Interviewer: The target is a response regulator from Pedobacter, possibly just one domain of it: MKRIIIVEDDEAISEATTLALEMSGHEVVVTNEVDSLFQLIYKFGPDIILMDYSIGNANGRKLCEEIKLELKYDNIKILLFSAAVSDESEFRNPLFKYFDGFVPKPYDLEDLLSKIDGQYEVN

The starting binder is a nanobody: QVQLQESGGGLVQAGGSLRLSCAASGRTSSIETVGWFRQAPGKEREFVATVLLVYDVEVYADFVKGRFTLSRDNAKNMVYLQMNSLKPEDTAVYYCGASTRGRISTKPQYYAYWGQGTQVTVSS

Here is the predicted structure of the unmutated complex.
């Protein structure tokens, strides 16, 4: 079971993603507000953040960088949750260097769950 | 299956204080988020404050930060909005909304259950 924050402004995407993750036994909280994200990091204690790159005027890259500069948050995996990247070659862009991985939009459910459970390629 | 009732509104002079109450009944254990909104005549329903109950994560609109404070009594299924330093611009009908999903949102459509509202009037 993972504790997951979804940072997403699109209600349909966040609702569908929340349902899928909760059905797989994860605890999920959704926000589209910067202030609540930092409160949730402290109070909810996430294992994983699914971070949209474009959230109105907010920049998910800058938020990810800000979180990663705090040593006490080293154990939080931050996945880029975006239509801006669909494969590894696009993800290697230096703009994404602080993200631990990505989930494309639209996503394959099995791929999403694998990345949440930490079943990245082994060997 | 969730009912909400606001109370505590009234007439107050500018600079005064009021405490609004949101009483929940029915399937109250399913409530995860409670938000306060307000609506002045001829205006859209405006976000005031919200709390994600399990984690006590609170969000306030910029125009009320430092003046309004959320609190609650879980045993009584009550959420309170303490309103201090009230201004004539705070005059509106205040509504509490509830959601059964763990989501923090400033958008009224996120909240599935609503009370009937309580009038707050701030005179200069």
């Amino acid at each position: 079971m993972k504790r997951i924050i979804i940072v997403e402004d699109d209600e349909a995407i966040s609702e569908a993603t929340t349902l899928a993750l909760e059905m797989s036994g994860h605890e999920v909280v959704v926000t589209n507000e910067v202030d609540s994200l930092f409160q949730l990091i402290y109070k909810f204690g996430p294992d994983i953040i699914l971070m949209d790159y474009s959230i109105g005027n907010a920049n998910g890259r800058k938020l990810c960088e800000e979180i990663k500069l705090e040593l006490k948050y080293d154990n939080i995996k931050i996945l880029l949750f975006s239509a801006a990247v669909s494969d590894e070659s696009e993800f290697r862009n230096p703009l994404f260097k602080y993200f631990d991985g990505f989930v494309p939009k639209p996503y394959d459910l099995e791929d999403l769950l694998s990345k949440i459970d930490g079943q990245y390629e082994v060997n | 299956q969730v009912q909400l009732q606001e109370s505590g509104g009234g007439l107050v002079q500018a600079g005064g204080s009021l405490r609004l109450s949101c009483a929940a009944s029915g399937r109250t254990s399913s409530i995860e988020t409670v938000g306060w909104f307000r609506q002045a005549p001829g205006k859209e329903r405006e976000f005031v404050a919200t709390v994600l109950l399990v984690y006590d994560v609170e969000v306030y609109a910029d125009f009320v930060k430092g003046r309004f404070t959320l609190s609650r009594d879980n045993a009584k299924n009550m959420v309170y909005l303490q309103m201090n330093s009230l201004k004539p611009e705070d005059t509106a009908v205040y509504y509490c909304g509830a959601s059964t999903r763990g989501r923090i949102s400033t958008k009224p459509q996120y909240y599935a259950y609503w009370g009937q509202g309580t009038q707050v009037t701030v005179s200069s």

Where do they meet?

Designer: Every structure and outcome here is computed, and none is measured. Numbering runs sequentially along each chain, without an antibody scheme. The binder's CDR2 lies against the target helix spanning D35 to F44 and reaches strand residues R3, E27 and V29. CDR3 pairs with the backbone of target V30 and extends to S14 and E15 on another helix.

Interviewer: The first step is Y55G with E58D. Binder Y55 hydrogen-bonds to target R3 and E27 and rests against K43 and F44, while binder E58 has a backbone hydrogen bond with target Q39. What happens?

Designer: The pair scores below the start, which remains the incumbent. The variant has no reliable placement. Losing the tyrosine ring is a plausible cause, though the shorter acid may contribute.

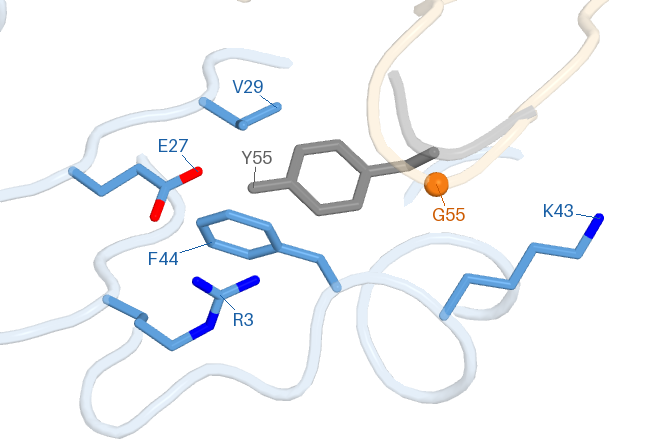
Y55G near target R3, E27, V29, K43 and F44, with the old side chain gray, the new residue orange and the target's residues blue. Here and below, any dashes link polar atoms that lie close in one sampled model; some don't hold up in repeat predictions, and the text doesn't count them.

Interviewer: What about Y55S with R103Y, changing that tyrosine and an arginine that hydrogen-bonds to target S14?

Designer: This is expected to be a weaker binder, and its position is uncertain. Serine keeps a hydroxyl but probably cannot reach as far as tyrosine. The effect of R103Y cannot be separated out.

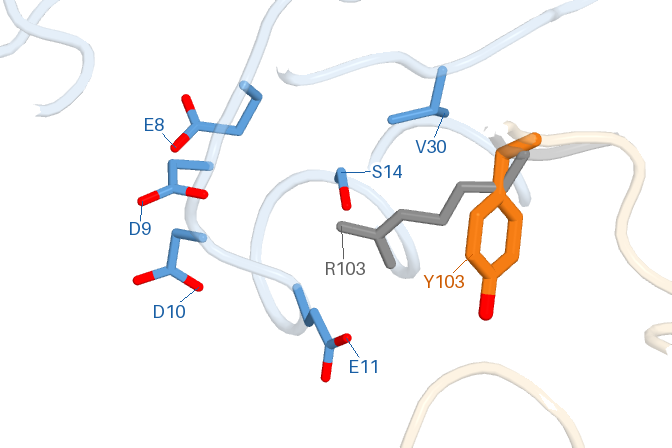
R103Y, laid onto the earlier pose, near target E11, S14 and V30.

Interviewer: Next, Y55I comes with Y110F. Binder Y110 only grazes target E11.

Designer: The calculation disfavors them and settles on no clear arrangement. Isoleucine is hydrophobic, but it lacks the flat ring and hydroxyl that position 55 seems to use.

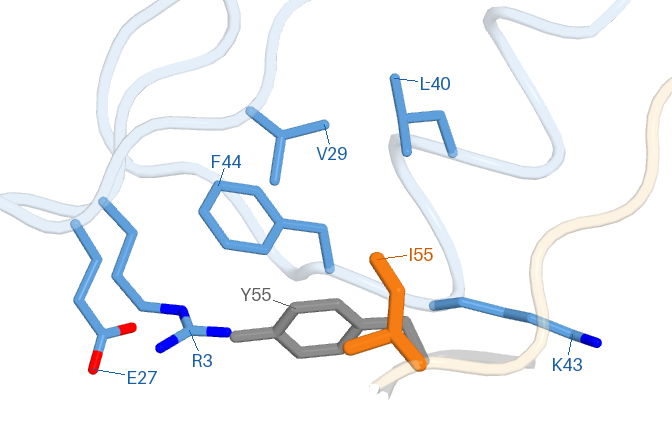
Y55I among target R3, E27, K43 and F44.

Interviewer: And L52Q with E58L? Binder L52 leans on target V29, and E58 has its backbone bond to target Q39.

Designer: They are predicted to diminish binding, with no dependable complex to inspect. Polar glutamine may be a poor neighbor for the target's valine, although either replacement could be responsible.

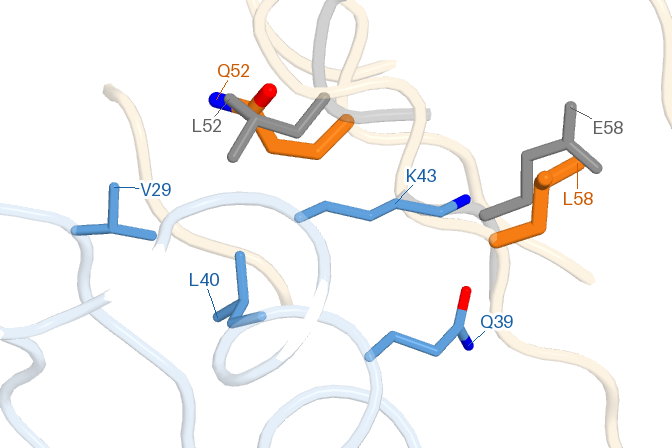
E58L and L52Q with target V29, Q39, L40 and K43.

Interviewer: Now D56S and I104A. Binder D56 makes a backbone hydrogen bond with target K43. Binder I104 pairs backbones with target V30 and nestles against S36 and L40.

Designer: This scores below the start, so the incumbent is unchanged. The binder's placement is unresolved, but alanine would presumably leave a gap where isoleucine meets the helix.

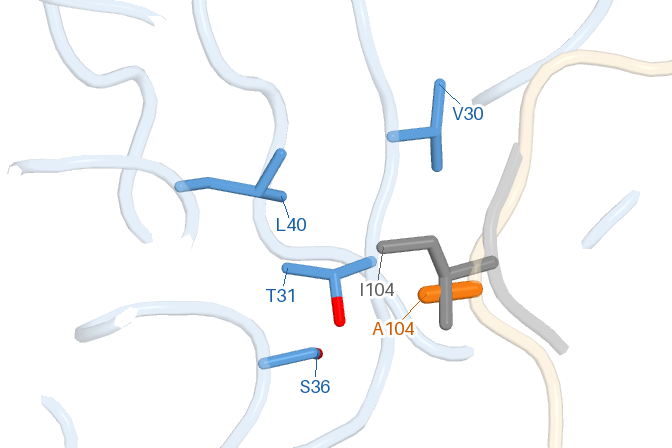
I104A beside target V30, T31, S36 and L40.

Interviewer: How do V59K and G102A fare? Binder V59 touches target S36, and G102 pairs with the backbone of target V30.

Designer: They are favored by the calculation and give a new incumbent. K59 lies against target E33 and forms a salt bridge with D35. A102 keeps the backbone pairing and adds contact with target V29. Elsewhere, binder R101 gains packing against target E15, while binder V57 loses target S36. The added methyl may fill a small hydrophobic space, but the new charge pair could also help.

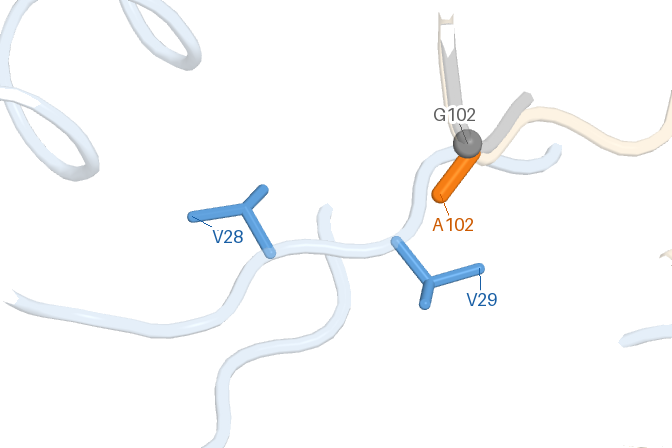
G102A next to target V28 and V29.

Interviewer: Then K59V reverses that lysine replacement, giving up its contacts, while T106S changes a threonine that touches and hydrogen-bonds to target E33.

Designer: The combination is predicted to boost binding, and both are carried forward. V59 returns to target S36, and S106 hydrogen-bonds to target E33 through both backbone and side chain. Binder I104 and S105 gain hydrogen bonds to target N32, though binder D62 now sits near the like-charged target D35. Perhaps the smaller serine lets CDR3 settle closer. The lysine's salt bridge appears dispensable.

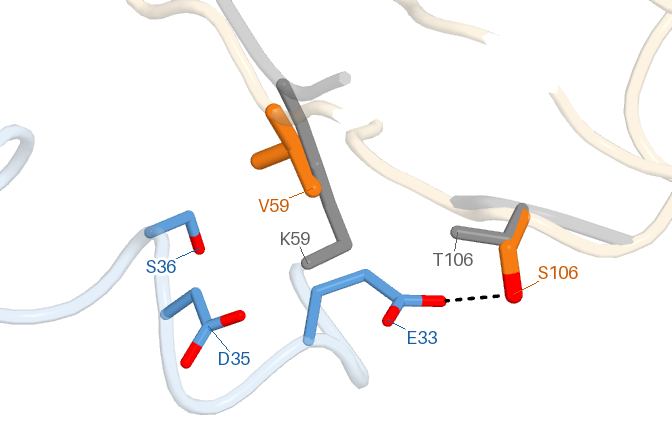
K59V and T106S with target E33, D35 and S36.

Interviewer: What of R103E with K107S? In this incumbent, R103 lies against target E15 in a salt bridge, and K107 just brushes target D9 and N32.

Designer: That variant scores below the incumbent. E103 contacts target V30 instead of E15, and S107 skims target N32. Binder Y55 also loses its packing with target K43, as does binder I104 with target E33. Removing positive charges and adding an acid probably suits this acidic surface poorly.

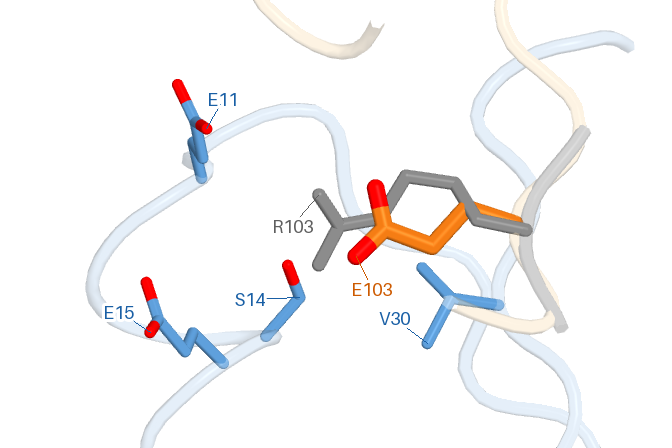
R103E near target E11, S14, E15 and V30.

Interviewer: The next step combines Y55K and D56S. Binder Y55 currently hydrogen-bonds to target E27 and touches K43 and F44, while D56 retains its backbone bond to target K43.

Designer: A far weaker binder is expected. The nanobody docks differently, with K55 in a salt bridge to target E65 and S56 lacking a steady partner. A lysine may be unwelcome beside target R3 and K43 at the original site.

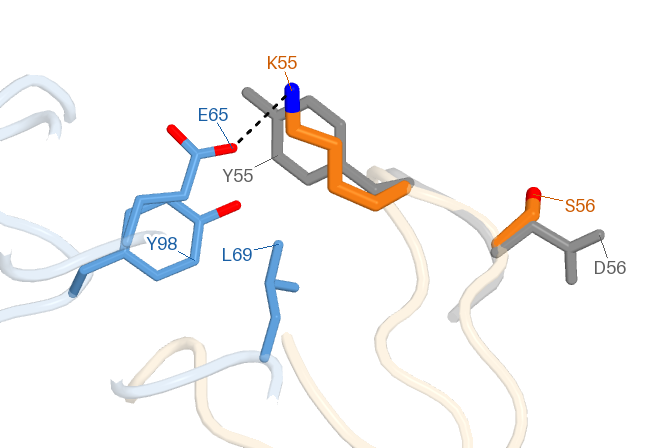
Y55K and D56S, with the old binder laid onto the new pose, near target E65, L69 and Y98.

Interviewer: Suppose D56N alters that same aspartate, and A102V enlarges the alanine that meets target V29 and V30?

Designer: The calculation strongly disfavors this, and no trustworthy pose emerges. Branched valine may be too bulky where the backbones pair, though D56N could share the blame.

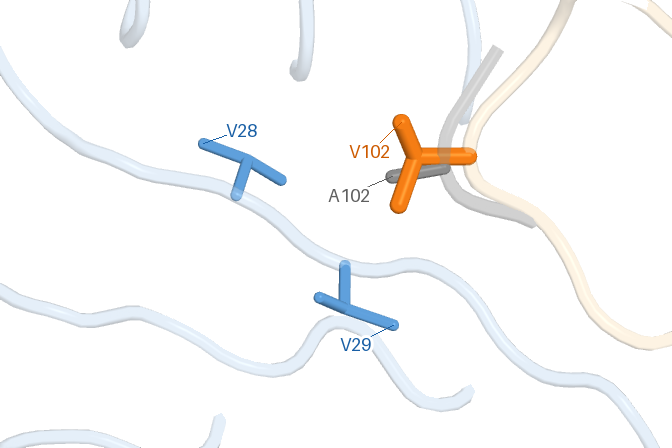
A102V beside target V28 and V29.

Interviewer: Take V57Q and R101E. Binder V57 sits against target Q39, L40 and K43, and R101 now has a salt bridge with target E22.

Designer: They score far below the incumbent, without a well-defined complex. Glutamine would bring a polar group to a largely nonpolar contact, and glutamate would face an acidic helix. Either could be costly.

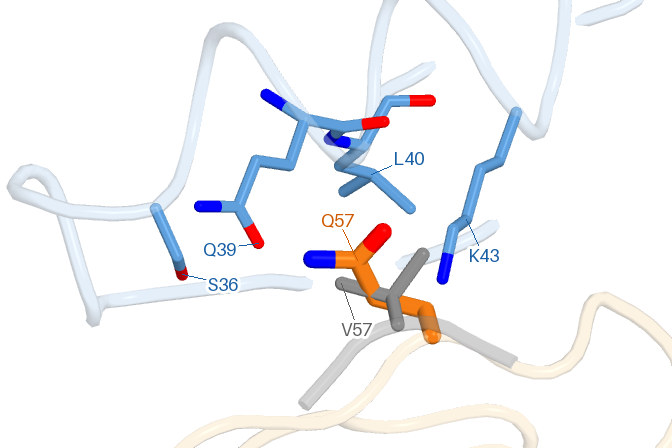
V57Q among target S36, Q39, L40 and K43.

Interviewer: How about Y55R with S106D? They replace the tyrosine at target E27, K43 and F44, and the serine bonded to target E33.

Designer: Binding is predicted to diminish, so neither is kept. In a different pose, R55 forms a salt bridge with target E65 and touches L69. D106 meets target L71 and makes a backbone bond with D74, despite their like charges. In the old pose, both replacements would sit near charges of their own sign, which may explain the move.

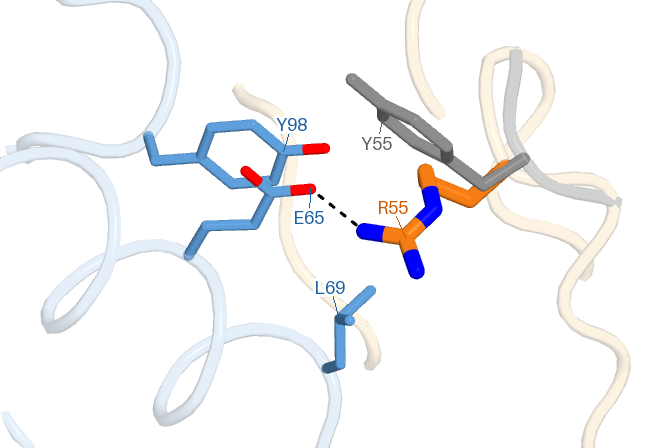
Y55R, with the old binder laid onto the new pose, near target E65, L69 and Y98.

Interviewer: Next come V54K and R101Q. Binder V54 has no lasting target contact, while R101 has that salt bridge to target E22.

Designer: This scores above the incumbent and takes its place. K54 forms a salt bridge with target E27, and Q101 only grazes target E15. The new charge pair plausibly outweighs the lost one, but neither replacement is seen alone.

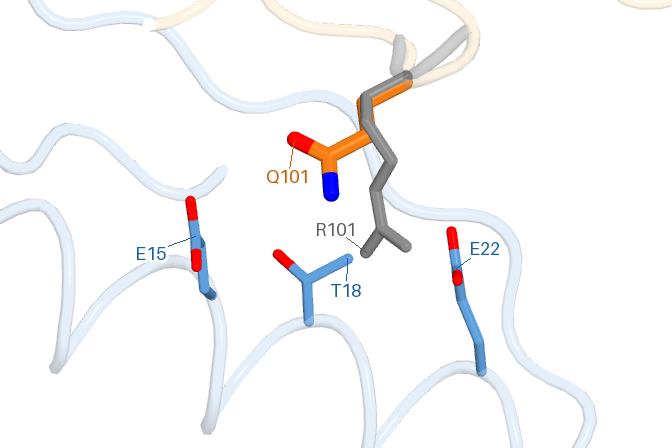
R101Q near target E15, T18 and E22.

Interviewer: And Y55F with I104L? Binder Y55 hydrogen-bonds to target R3 and E27 and contacts K43 and F44. Binder I104 pairs backbones with target V30 and N32 and touches E33, S36 and L40.

Designer: The calculation disfavors the pair. F55 keeps only target F44, and L104 keeps only target V30 and L40. These are conservative replacements, yet the lost contacts suggest roles for tyrosine's hydroxyl and isoleucine's particular branching.

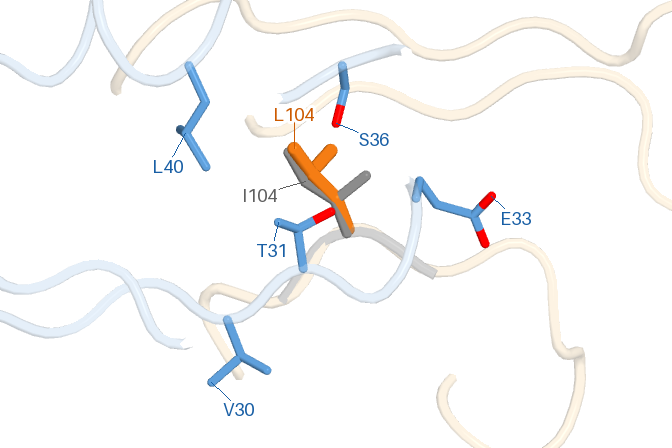
I104L with target V30, T31, E33, S36 and L40.

Interviewer: What if that isoleucine changes through I104P, alongside S105Q? Binder S105 hydrogen-bonds to target N32.

Designer: The result is expected to be a much weaker binder, and it cannot be placed with confidence. Proline has no backbone amide hydrogen to donate, so it likely disrupts pairing with the target strand. The longer glutamine may add to the trouble.

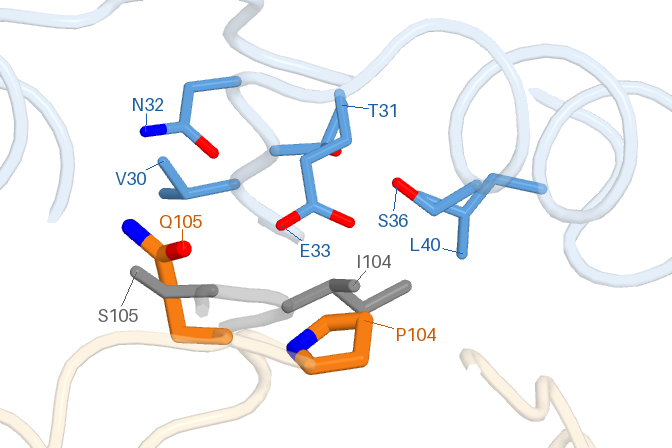
I104P and S105Q near target V30, N32, E33 and L40.

Interviewer: Consider D56T with S105E, at the positions bonded to target K43 and N32, respectively.

Designer: That scores below the incumbent. Both hydrogen bonds survive, but binder I104 loses its backbone bond to target N32 and its contact with E33. Binder D62 is no longer close to target D35, apparently too little compensation. A glutamate near the acidic target loop may loosen CDR3.

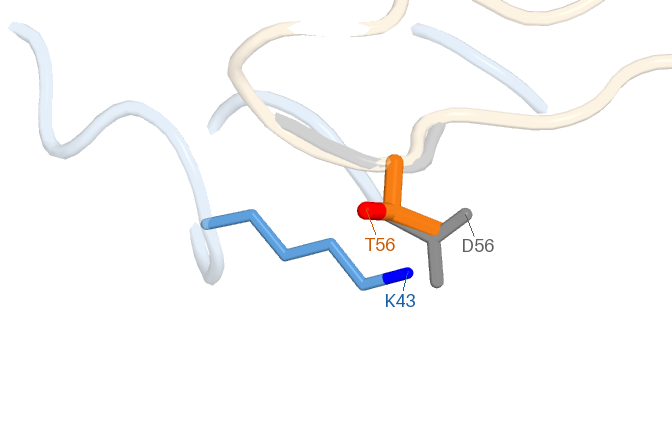
D56T beside target K43.

Interviewer: Which design comes out best overall?

Designer: The one carrying V54K, R101Q, G102A and T106S: QVQLQESGGGLVQAGGSLRLSCAASGRTSSIETVGWFRQAPGKEREFVATVLLKYDVEVYADFVKGRFTLSRDNAKNMVYLQMNSLKPEDTAVYYCGASTQARISSKPQYYAYWGQGTQVTVSS

It scores far above the start, and its interface is predicted with confidence.

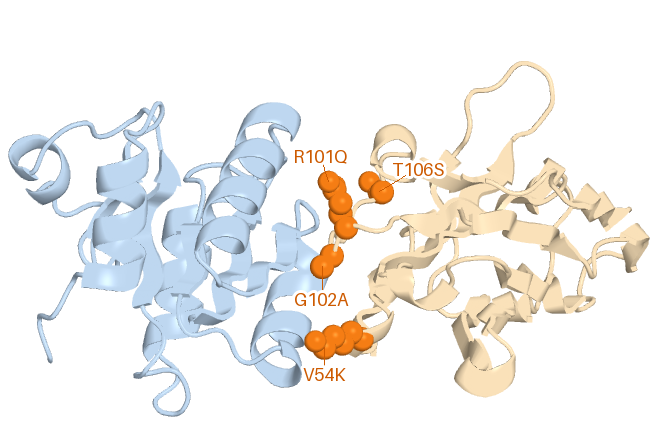
The whole final complex, target pale blue and binder pale orange, with the side chains of V54K, R101Q, G102A and T106S as orange spheres.

Interviewer: So what does this target want from a binder?

Designer: Because replacements come in pairs, individual preferences are inferences. In CDR3, the predictions favor a backbone that pairs with target V30 and N32, supported by a small alanine at 102 against target V29, isoleucine at 104 against target S36 and L40, and serines at 105 and 106 for hydrogen bonds to target N32 and E33. Arginine at 103 suits the acidic surroundings of target S14.

In CDR2, they favor tyrosine at 55, whose ring meets target K43 and F44 while its hydroxyl can reach R3 and E27. Every variant replacing it scores lower. Around it, they favor nonpolar side chains at binder 52 and 57, and a lysine at 54 facing target E27.

They disfavor variants that put acids at binder 101, 103, 105 or 106, a positive charge at 55, branching at 102, or proline at 104.